Nanobody variants against a glycosyltransferase subfamily 4-like domain

The target was the glycosyltransferase subfamily 4-like N-terminal domain-containing protein of Fructilactobacillus sanfranciscensis.

Target sequence: MDKKVLLITPFMTGFGGTETVISNLFKRYNEDSYQKVKLEYINIGGFTDEDWQENIKNNKVIKLSDNKYVRKLQYLAFLPFIMFFILKKYKPDLVISTNPIIWSIAYMLKPFF

Starting nanobody, numbered sequentially along the chain: QVQLVESGGGLVQAGGSLRLSCTASGRILSIFAMAWFRQAPGKEREFLATVDWDGGITYYMDSVKGRFTISRDKGKNTVYLQMDSLKPEDTAVYYCTALIYPEELEAYWGQGTQVTVSS

This is the structural model for those sequences.
């Protein structure tokens, strides 16, 4: 039985250690002929550079404001609804996030899925 | 292509009420969620309230809970903010923002409407 794993991140600049880790994770995943896991990536917020995503197939992006201060308000307003939608749509066995707020929301919503 | 326009601002006395509207126009497949925020003179922007795609789930910040009511007309692309028991500290420019599907889910925001509450 295949497990569904979602990797969820907020806005990404494209030049950090987080981007490198995610890129390498997908590189290994794509090279692994024994895949009992379906790994998918969801970006909530957008990004400034996309080169780091070369190993990520079929990524999903929910674009928020390019303005950092407006985007913060949009996270406060929408992130719980976005997370509920994602969990309902994808019904993942595991959620991995580089962001502790996304982690916390996923943890709090997990019992309902 | 998608545009949000706020309306309904104005001058009101303390203790009074005002109803703000925000209408989305353009190429819209669906509206996922809408929200209000404000910016008072010399202060940072403040989130106020949000409502989901069908109007069934709302969330309010404590500063306005019990005084403000967010709602949307399910058949229209409009969100409302009913503001009751207004105080001078509610004086601000009020903005709406929305998550909208034209082709991919994306956020939009308007230019704002001024609300002034006199003592």
């Amino acid at each position: 039985m295949d497990k569904k794993v979602l990797l969820i991140t907020p806005f990404m600049t494209g030049f950090g250690g987080t981007e490198t880790v995610i890129s390498n994770l997908f590189k290994r995943y794509n090279e692994d002929s024994y895949q009992k896991v379906k790994l998918e990536y969801i970006n909530i917020g957008g990004f400034t550079d996309e080169d780091w995503q070369e190993n990520i197939k079929n990524n999903k992006v929910i674009k928020l404001s390019d303005n950092k201060y407006v985007r913060k308000l949009q996270y406060l307003a929408f992130l719980p609804f976005i997370m509920f939608f994602i969990l309902k749509k994808y019904k993942p066995d595991l959620v991995i996030s580089t962001n502790p707020i996304i982690w916390s929301i996923a943890y709090m919503l997990k019992p309902f899925f | 292509q998608v545009q949000l326009v706020e309306s309904g601002g104005g001058l009101v006395q303390a203790g009074g009420s005002l109803r703000l509207s925000c209408t989305a126009s353009g190429r819209i497949l669906s509206i996922f969620a809408m929200a209000w925020f404000r910016q008072a003179p010399g202060k940072e922007r403040e989130f106020l309230a949000t409502v989901d795609w069908d109007g069934g789930i709302t969330y309010y910040m404590d500063s306005v809970k019990g005084r403000f009511t967010i709602s949307r007309d399910k058949g229209k692309n409009t969100v409302y903010l009913q503001m009751d028991s207004l105080k001078p500290e509610d004086t601000a420019v009020y903005y709406c923002t929305a998550l909208i599907y034209p082709e991919e889910l994306e956020a939009y925001w308007g230019q704002g409407t001024q609300v002034t509450v006199s003592s």

All structures and binding effects here are model predictions, not experimental findings.

The A33F+L99E+E104F+E106R form of the binder was predicted to grip the target far less tightly than the starting design. A33 in CDR1 had rested on target F78, while in CDR3 L99 lay against target F78 and I82, E106 met target K63, and E104 only grazed target V61. The variant had no reliable pose. A charge among hydrophobic side chains at 99, or crowding at 33, may have been responsible.

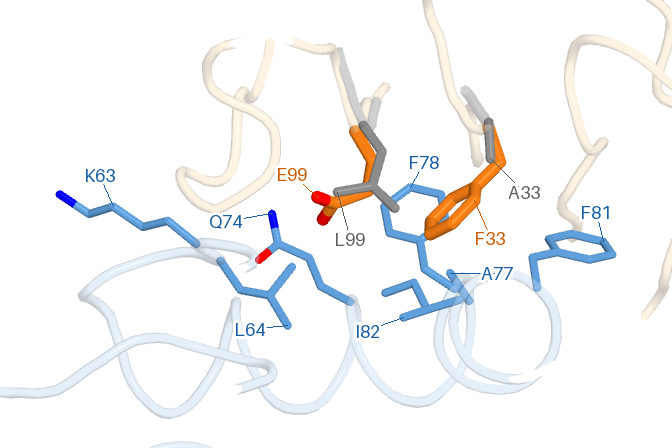
L99E and A33F overlaid on the earlier pose near target F78, F81 and I82, with old side chains gray, new ones orange and target residues blue. Only one of the repeated predictions is pictured each time, with dashes for its possible hydrogen bonds; the discussion ignores those that don't recur across predictions.

The F32Y+L99I variant was also predicted to bind far more weakly than the starting design. F32 in CDR1 had nestled against target F81, I82 and F85, next to L99. Adding a hydroxyl and moving a branch point could each have disturbed this nonpolar cluster, but no dependable pose emerged to show how.

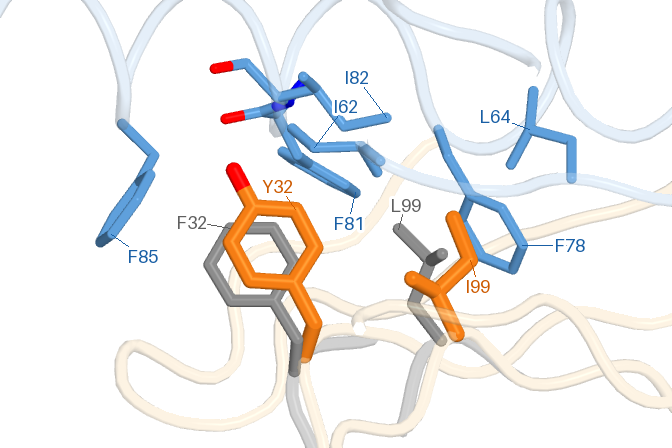
F32Y and L99I overlaid on the earlier pose near target F78, F81, I82 and F85.

The F32I variant was about the same as the starting design in predicted binding and was not kept. Isoleucine retained target F85 but lost F81 and I82, and binder I57 also left target F81. New framework contacts, from F37 to target A77 and W109 to target Q74, may have compensated.

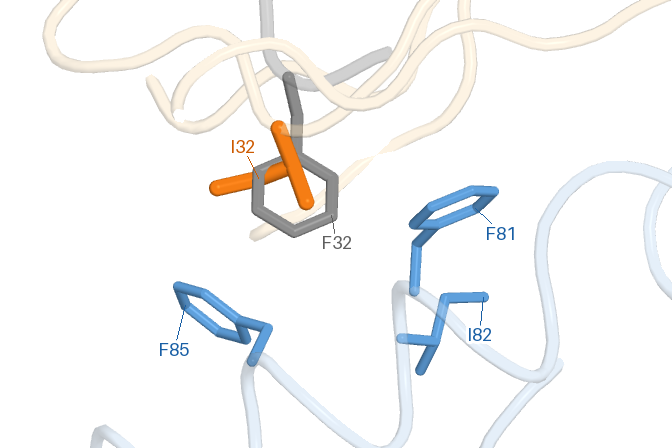
F32I beside target F81, I82 and F85.

With A35P+Y108R, the binder was predicted to fall far behind the starting design. A35 in CDR1 had touched target F78, whereas Y108 in CDR3 only brushed target Q74. No trustworthy pose was found. Proline lacks a backbone NH and may have distorted the strand facing target F78, though the arginine could also have contributed.

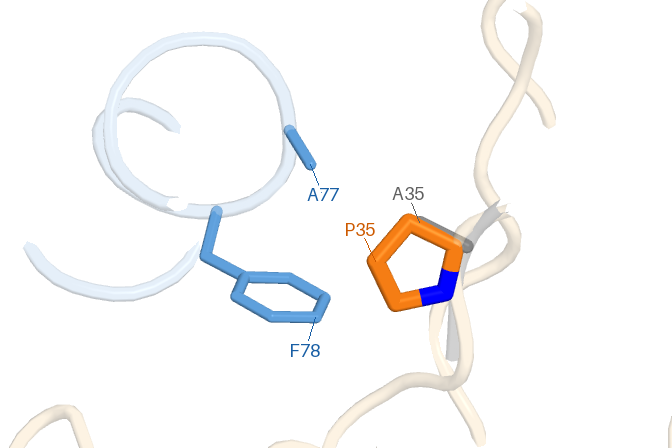
A35P overlaid on the earlier pose near target A77 and F78.

When A35Q+T50Y+T97V+E104W was introduced, predicted binding dropped sharply, and the variant could not be placed with confidence. T50 in CDR2 had hydrogen-bonded to the backbone of target A77 and touched target F81. T97 in CDR3 had hydrogen-bonded to target Q74 and, like A35, lay against target F78. Valine cannot make that side-chain bond, and the larger residues at 35 and 50 may not have fitted.

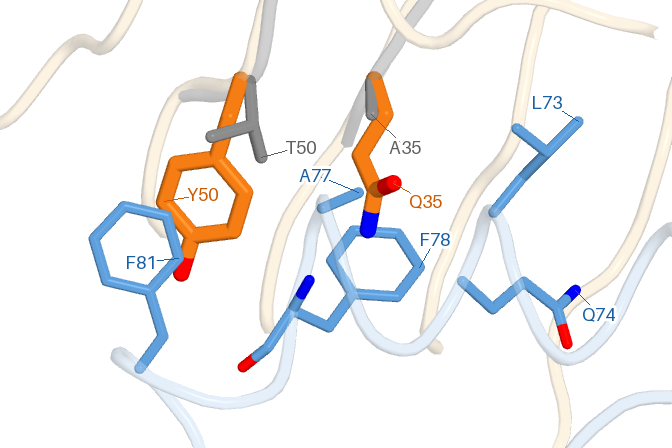
T50Y and A35Q overlaid on the earlier pose near target L73, Q74, A77, F78 and F81.

The binder bearing A33L+T50P+D52N+E106T was expected to stick far worse than the starting design. The replaced residues had met target F78 (A33), A77 and F81 (T50), F81 (D52, in CDR2) and K63 (E106), and the new contacts could not be established. Plausible costs were extra bulk at 33 and a proline unable to donate the hydrogen bond at 50.

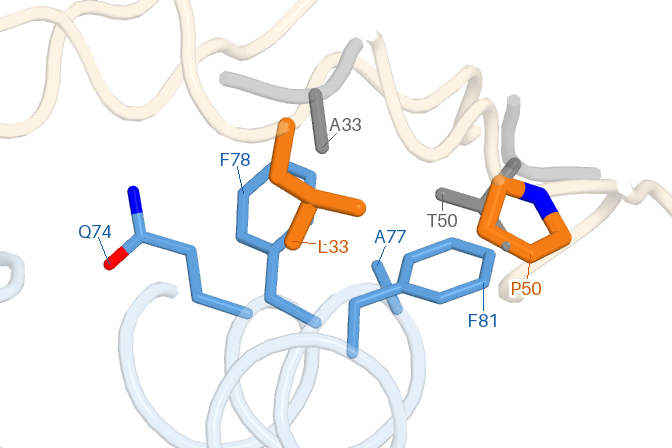
T50P and A33L overlaid on the earlier pose near target Q74, A77, F78 and F81.

The D54Y form was predicted to grip the target more tightly and became the best design so far. Neither aspartate nor tyrosine at this CDR2 position made a persistent contact with the target, so the contacts did not explain the gain.

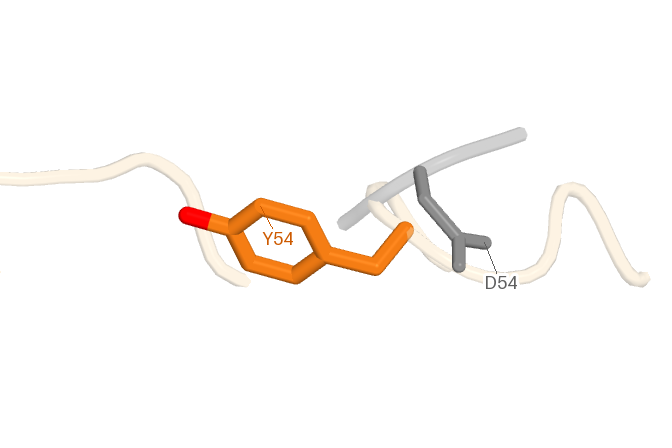
D54Y, with no target residue close enough to be drawn.

The F32M+M34W variant bound more weakly in the prediction than the D54Y design. Methionine at 32 kept only target F85, and residue 34 in CDR1 skimmed target F78 both before and after. Binder Y101 and L105 gained target F85 and A107 gained target F78, but T50 lost its hydrogen bond and its packing against target A77 and F81. Since F32I had shed the same contacts at 32 without penalty, the loss at T50 was the likelier cost.

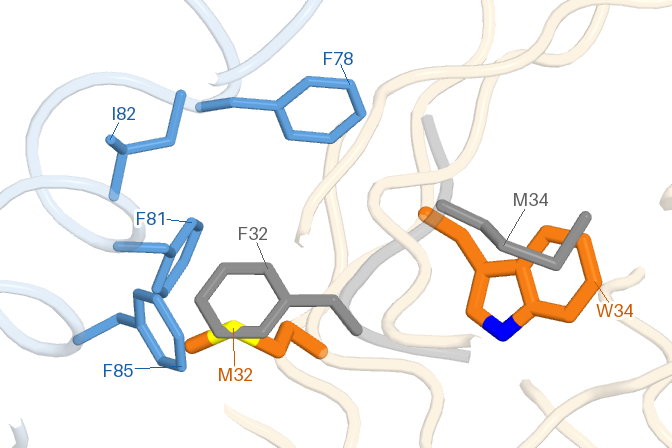
F32M and M34W beside target F78, F81, I82 and F85.

The D52N+L99Y variant was a far weaker predicted binder than the best design so far and had no convincing pose. D52 had leaned on target F81, and L99 on target F78 and I82. Asparagine is close to aspartate in size, so a poorly fitting ring at 99 seemed the likelier cause, though neither mutation was tried alone.

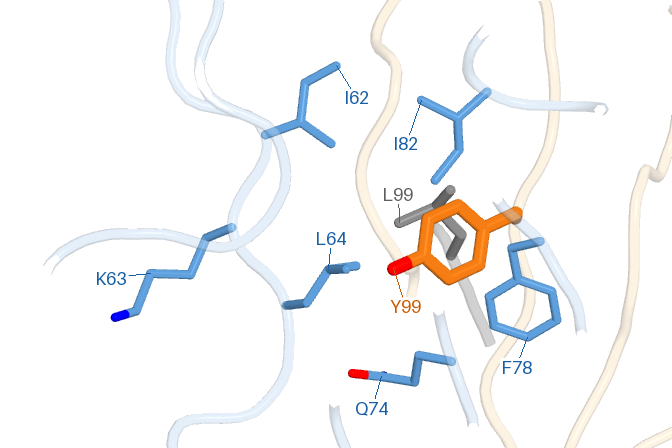
L99Y near target I62, L64, F78 and I82.

D52F left the best design so far well ahead in predicted binding. Trading aspartate for a ring beside target F81 might have offered aromatic packing, but the variant gave no reliable pose, and the old contact did not account for the large loss.

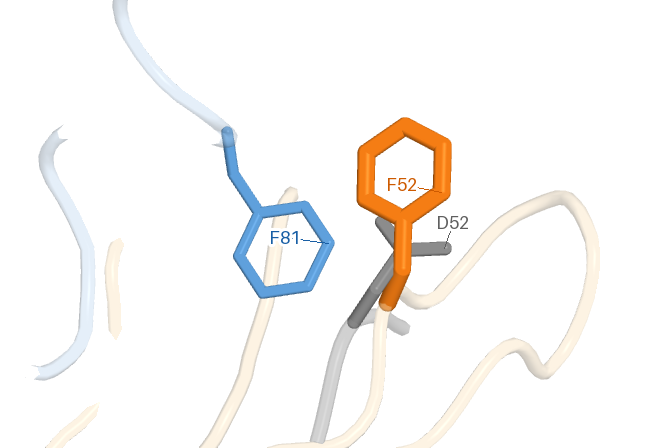
D52F beside target F81.

With Y59L+A107V, computed binding went down steeply and the pose became uncertain. Y59 in CDR2 had hydrogen-bonded to the backbone of target L76 and A77 and rested on target A77 and F81. A107 in CDR3 had paired backbone to backbone with target K63 and touched target L64. Leucine has no hydroxyl to replace the tyrosine's bonds, which may have mattered, although the valine's share was unknown.

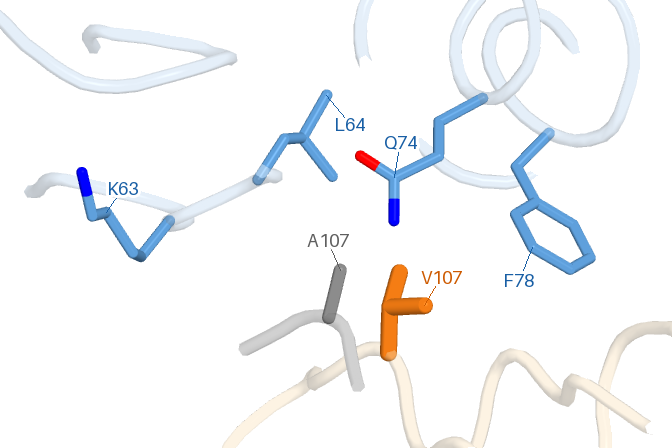
A107V near target K63, L64, Q74 and F78.

The binder bearing D52F+T97H+P102D+A107L was predicted to stick better than the best design so far and replaced it. F52 kept target F81 and added F84. H97 preserved the hydrogen bond to target Q74 and the contact with target F78. L107 gave up the backbone pairing with target K63 but spread across target L64, Q74 and F78, while CDR3 residue 102 made no lasting contact in either form.

Elsewhere, binder F32 moved from target F81 and I82 to F84, L99 gained target F81, and F37 gained packing on target A77 as T50 lost it. Broader hydrophobic coverage probably helped. No single mutation could be credited, and the earlier result for D52F implied that it depended on its companions.

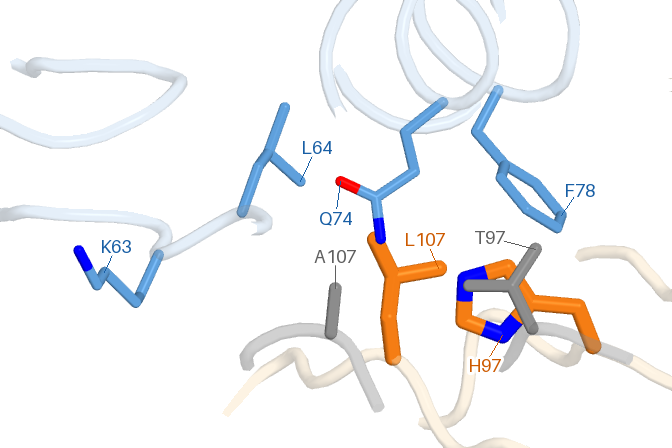
A107L and T97H beside target K63, L64, Q74 and F78.

The L105I form was predicted to grip less tightly than this new best design. L105 in CDR3 had by then settled against target I82 and F85, and isoleucine kept F85 but exchanged I82 for I62. Binder F32 also lost target F84, and L107 lost target Q74, suggesting that the altered branching loosened packing elsewhere.

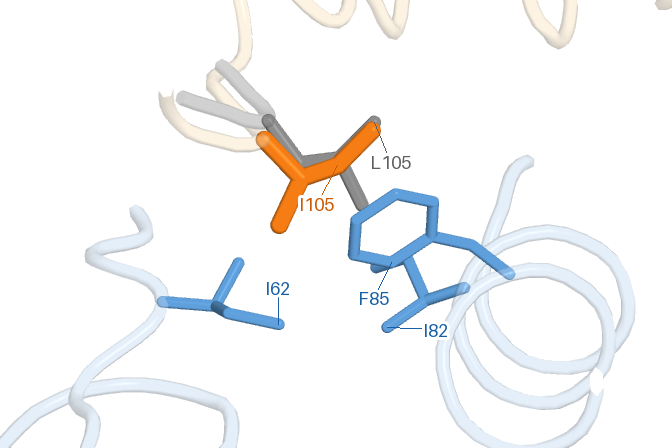
L105I beside target I62, I82 and F85.

The S30E+L105I variant was predicted to bind tighter than the best design so far, and both mutations were carried forward. S30 in CDR1 had made no stable contact, whereas E30 formed a salt bridge with target K88. I105 again met target I62 and F85, and binder Y101 gained a hydrogen bond to target K89. Because L105I alone had been unfavorable, the gain pointed to S30E, probably through its charge pairing.

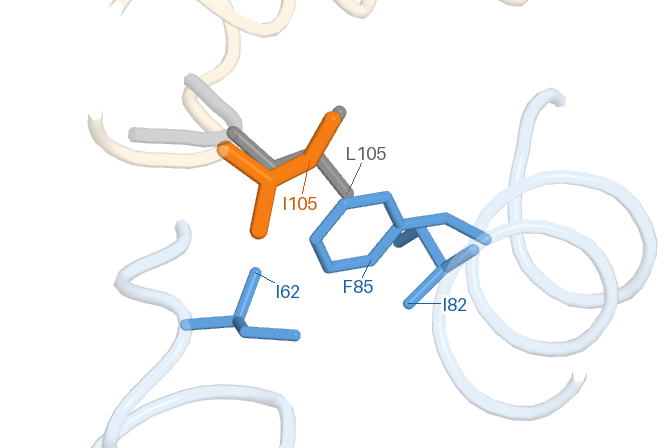
L105I beside target I62, I82 and F85.

The A33G+L107E variant was a far weaker predicted binder than the best design so far, with no dependable pose. Glycine removed the methyl group that had touched target F78 and F81. Glutamate put a charge where leucine had covered target L64, Q74 and F78. Either could have undermined this largely nonpolar patch.

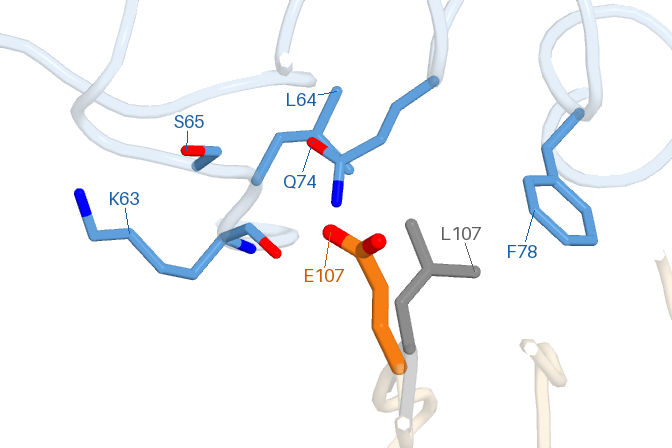
L107E overlaid on the earlier pose near target K63, L64, Q74 and F78.

With E30D+F32N+A33I+Y59I, the binder was again predicted to trail far behind, and its placement was unresolved. The shorter aspartate may not have reached target K88, asparagine was a polar substitute against target F84 and F85, and isoleucine may have crowded target F78 and F81. Y59 had by then only grazed target L76.

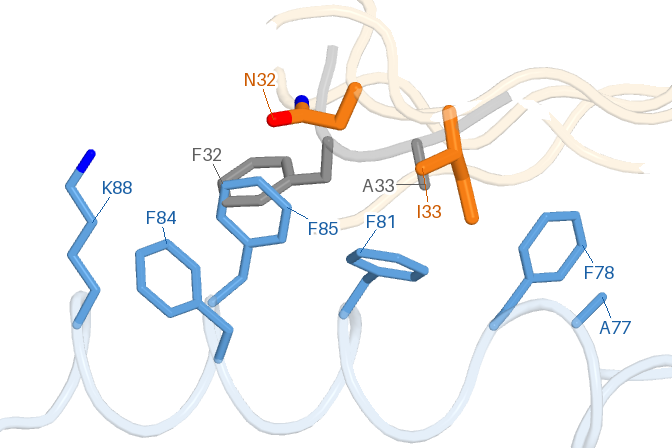
F32N and A33I near target F78, F81, F84, F85 and K88.

The best design overall carried S30E+D52F+D54Y+T97H+P102D+L105I+A107L. It was predicted to bind far better than the starting design, with a confidently modelled interface.

Final sequence: QVQLVESGGGLVQAGGSLRLSCTASGRILEIFAMAWFRQAPGKEREFLATVFWYGGITYYMDSVKGRFTISRDKGKNTVYLQMDSLKPEDTAVYYCHALIYDEEIELYWGQGTQVTVSS

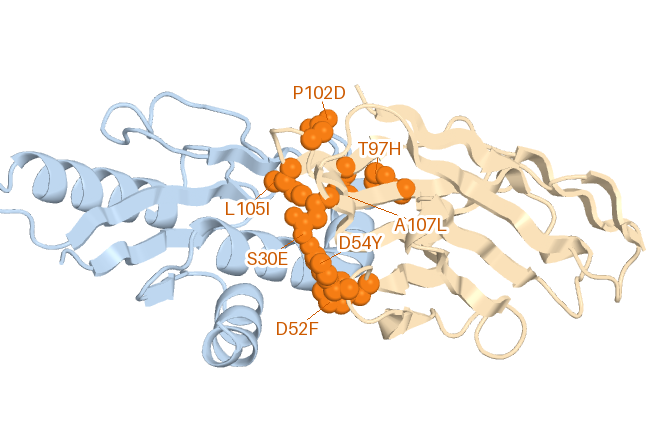
The final complex, with the target pale blue, the binder pale orange and side chains that differ from the start as orange spheres.

The predictions favored hydrophobic coverage of the target's helical face. Binder A33, A35, L99 and L107 surrounded target F78, while aromatic residues at 32, 52, 54 and 101 covered target F81, F84 and F85 in the final model. Isoleucine was tolerated at 32 in the starting design. Framework F37 and F47 lay over target L73 and A77, and I105 spanned target I62 and F85. The favored polar residues had specific partners: E30 with target K88, T50 with the target A77 backbone, H97 with target Q74, and Y101 with target K89.

The predictions argued against replacing the alanines at 33 and 35, the threonine at 50 or the leucine at 99, and against putting charge or proline into the hydrophobic center, although all of that evidence came from combined mutations. D52F and L105I were each unfavorable alone and appeared in better designs only alongside other changes.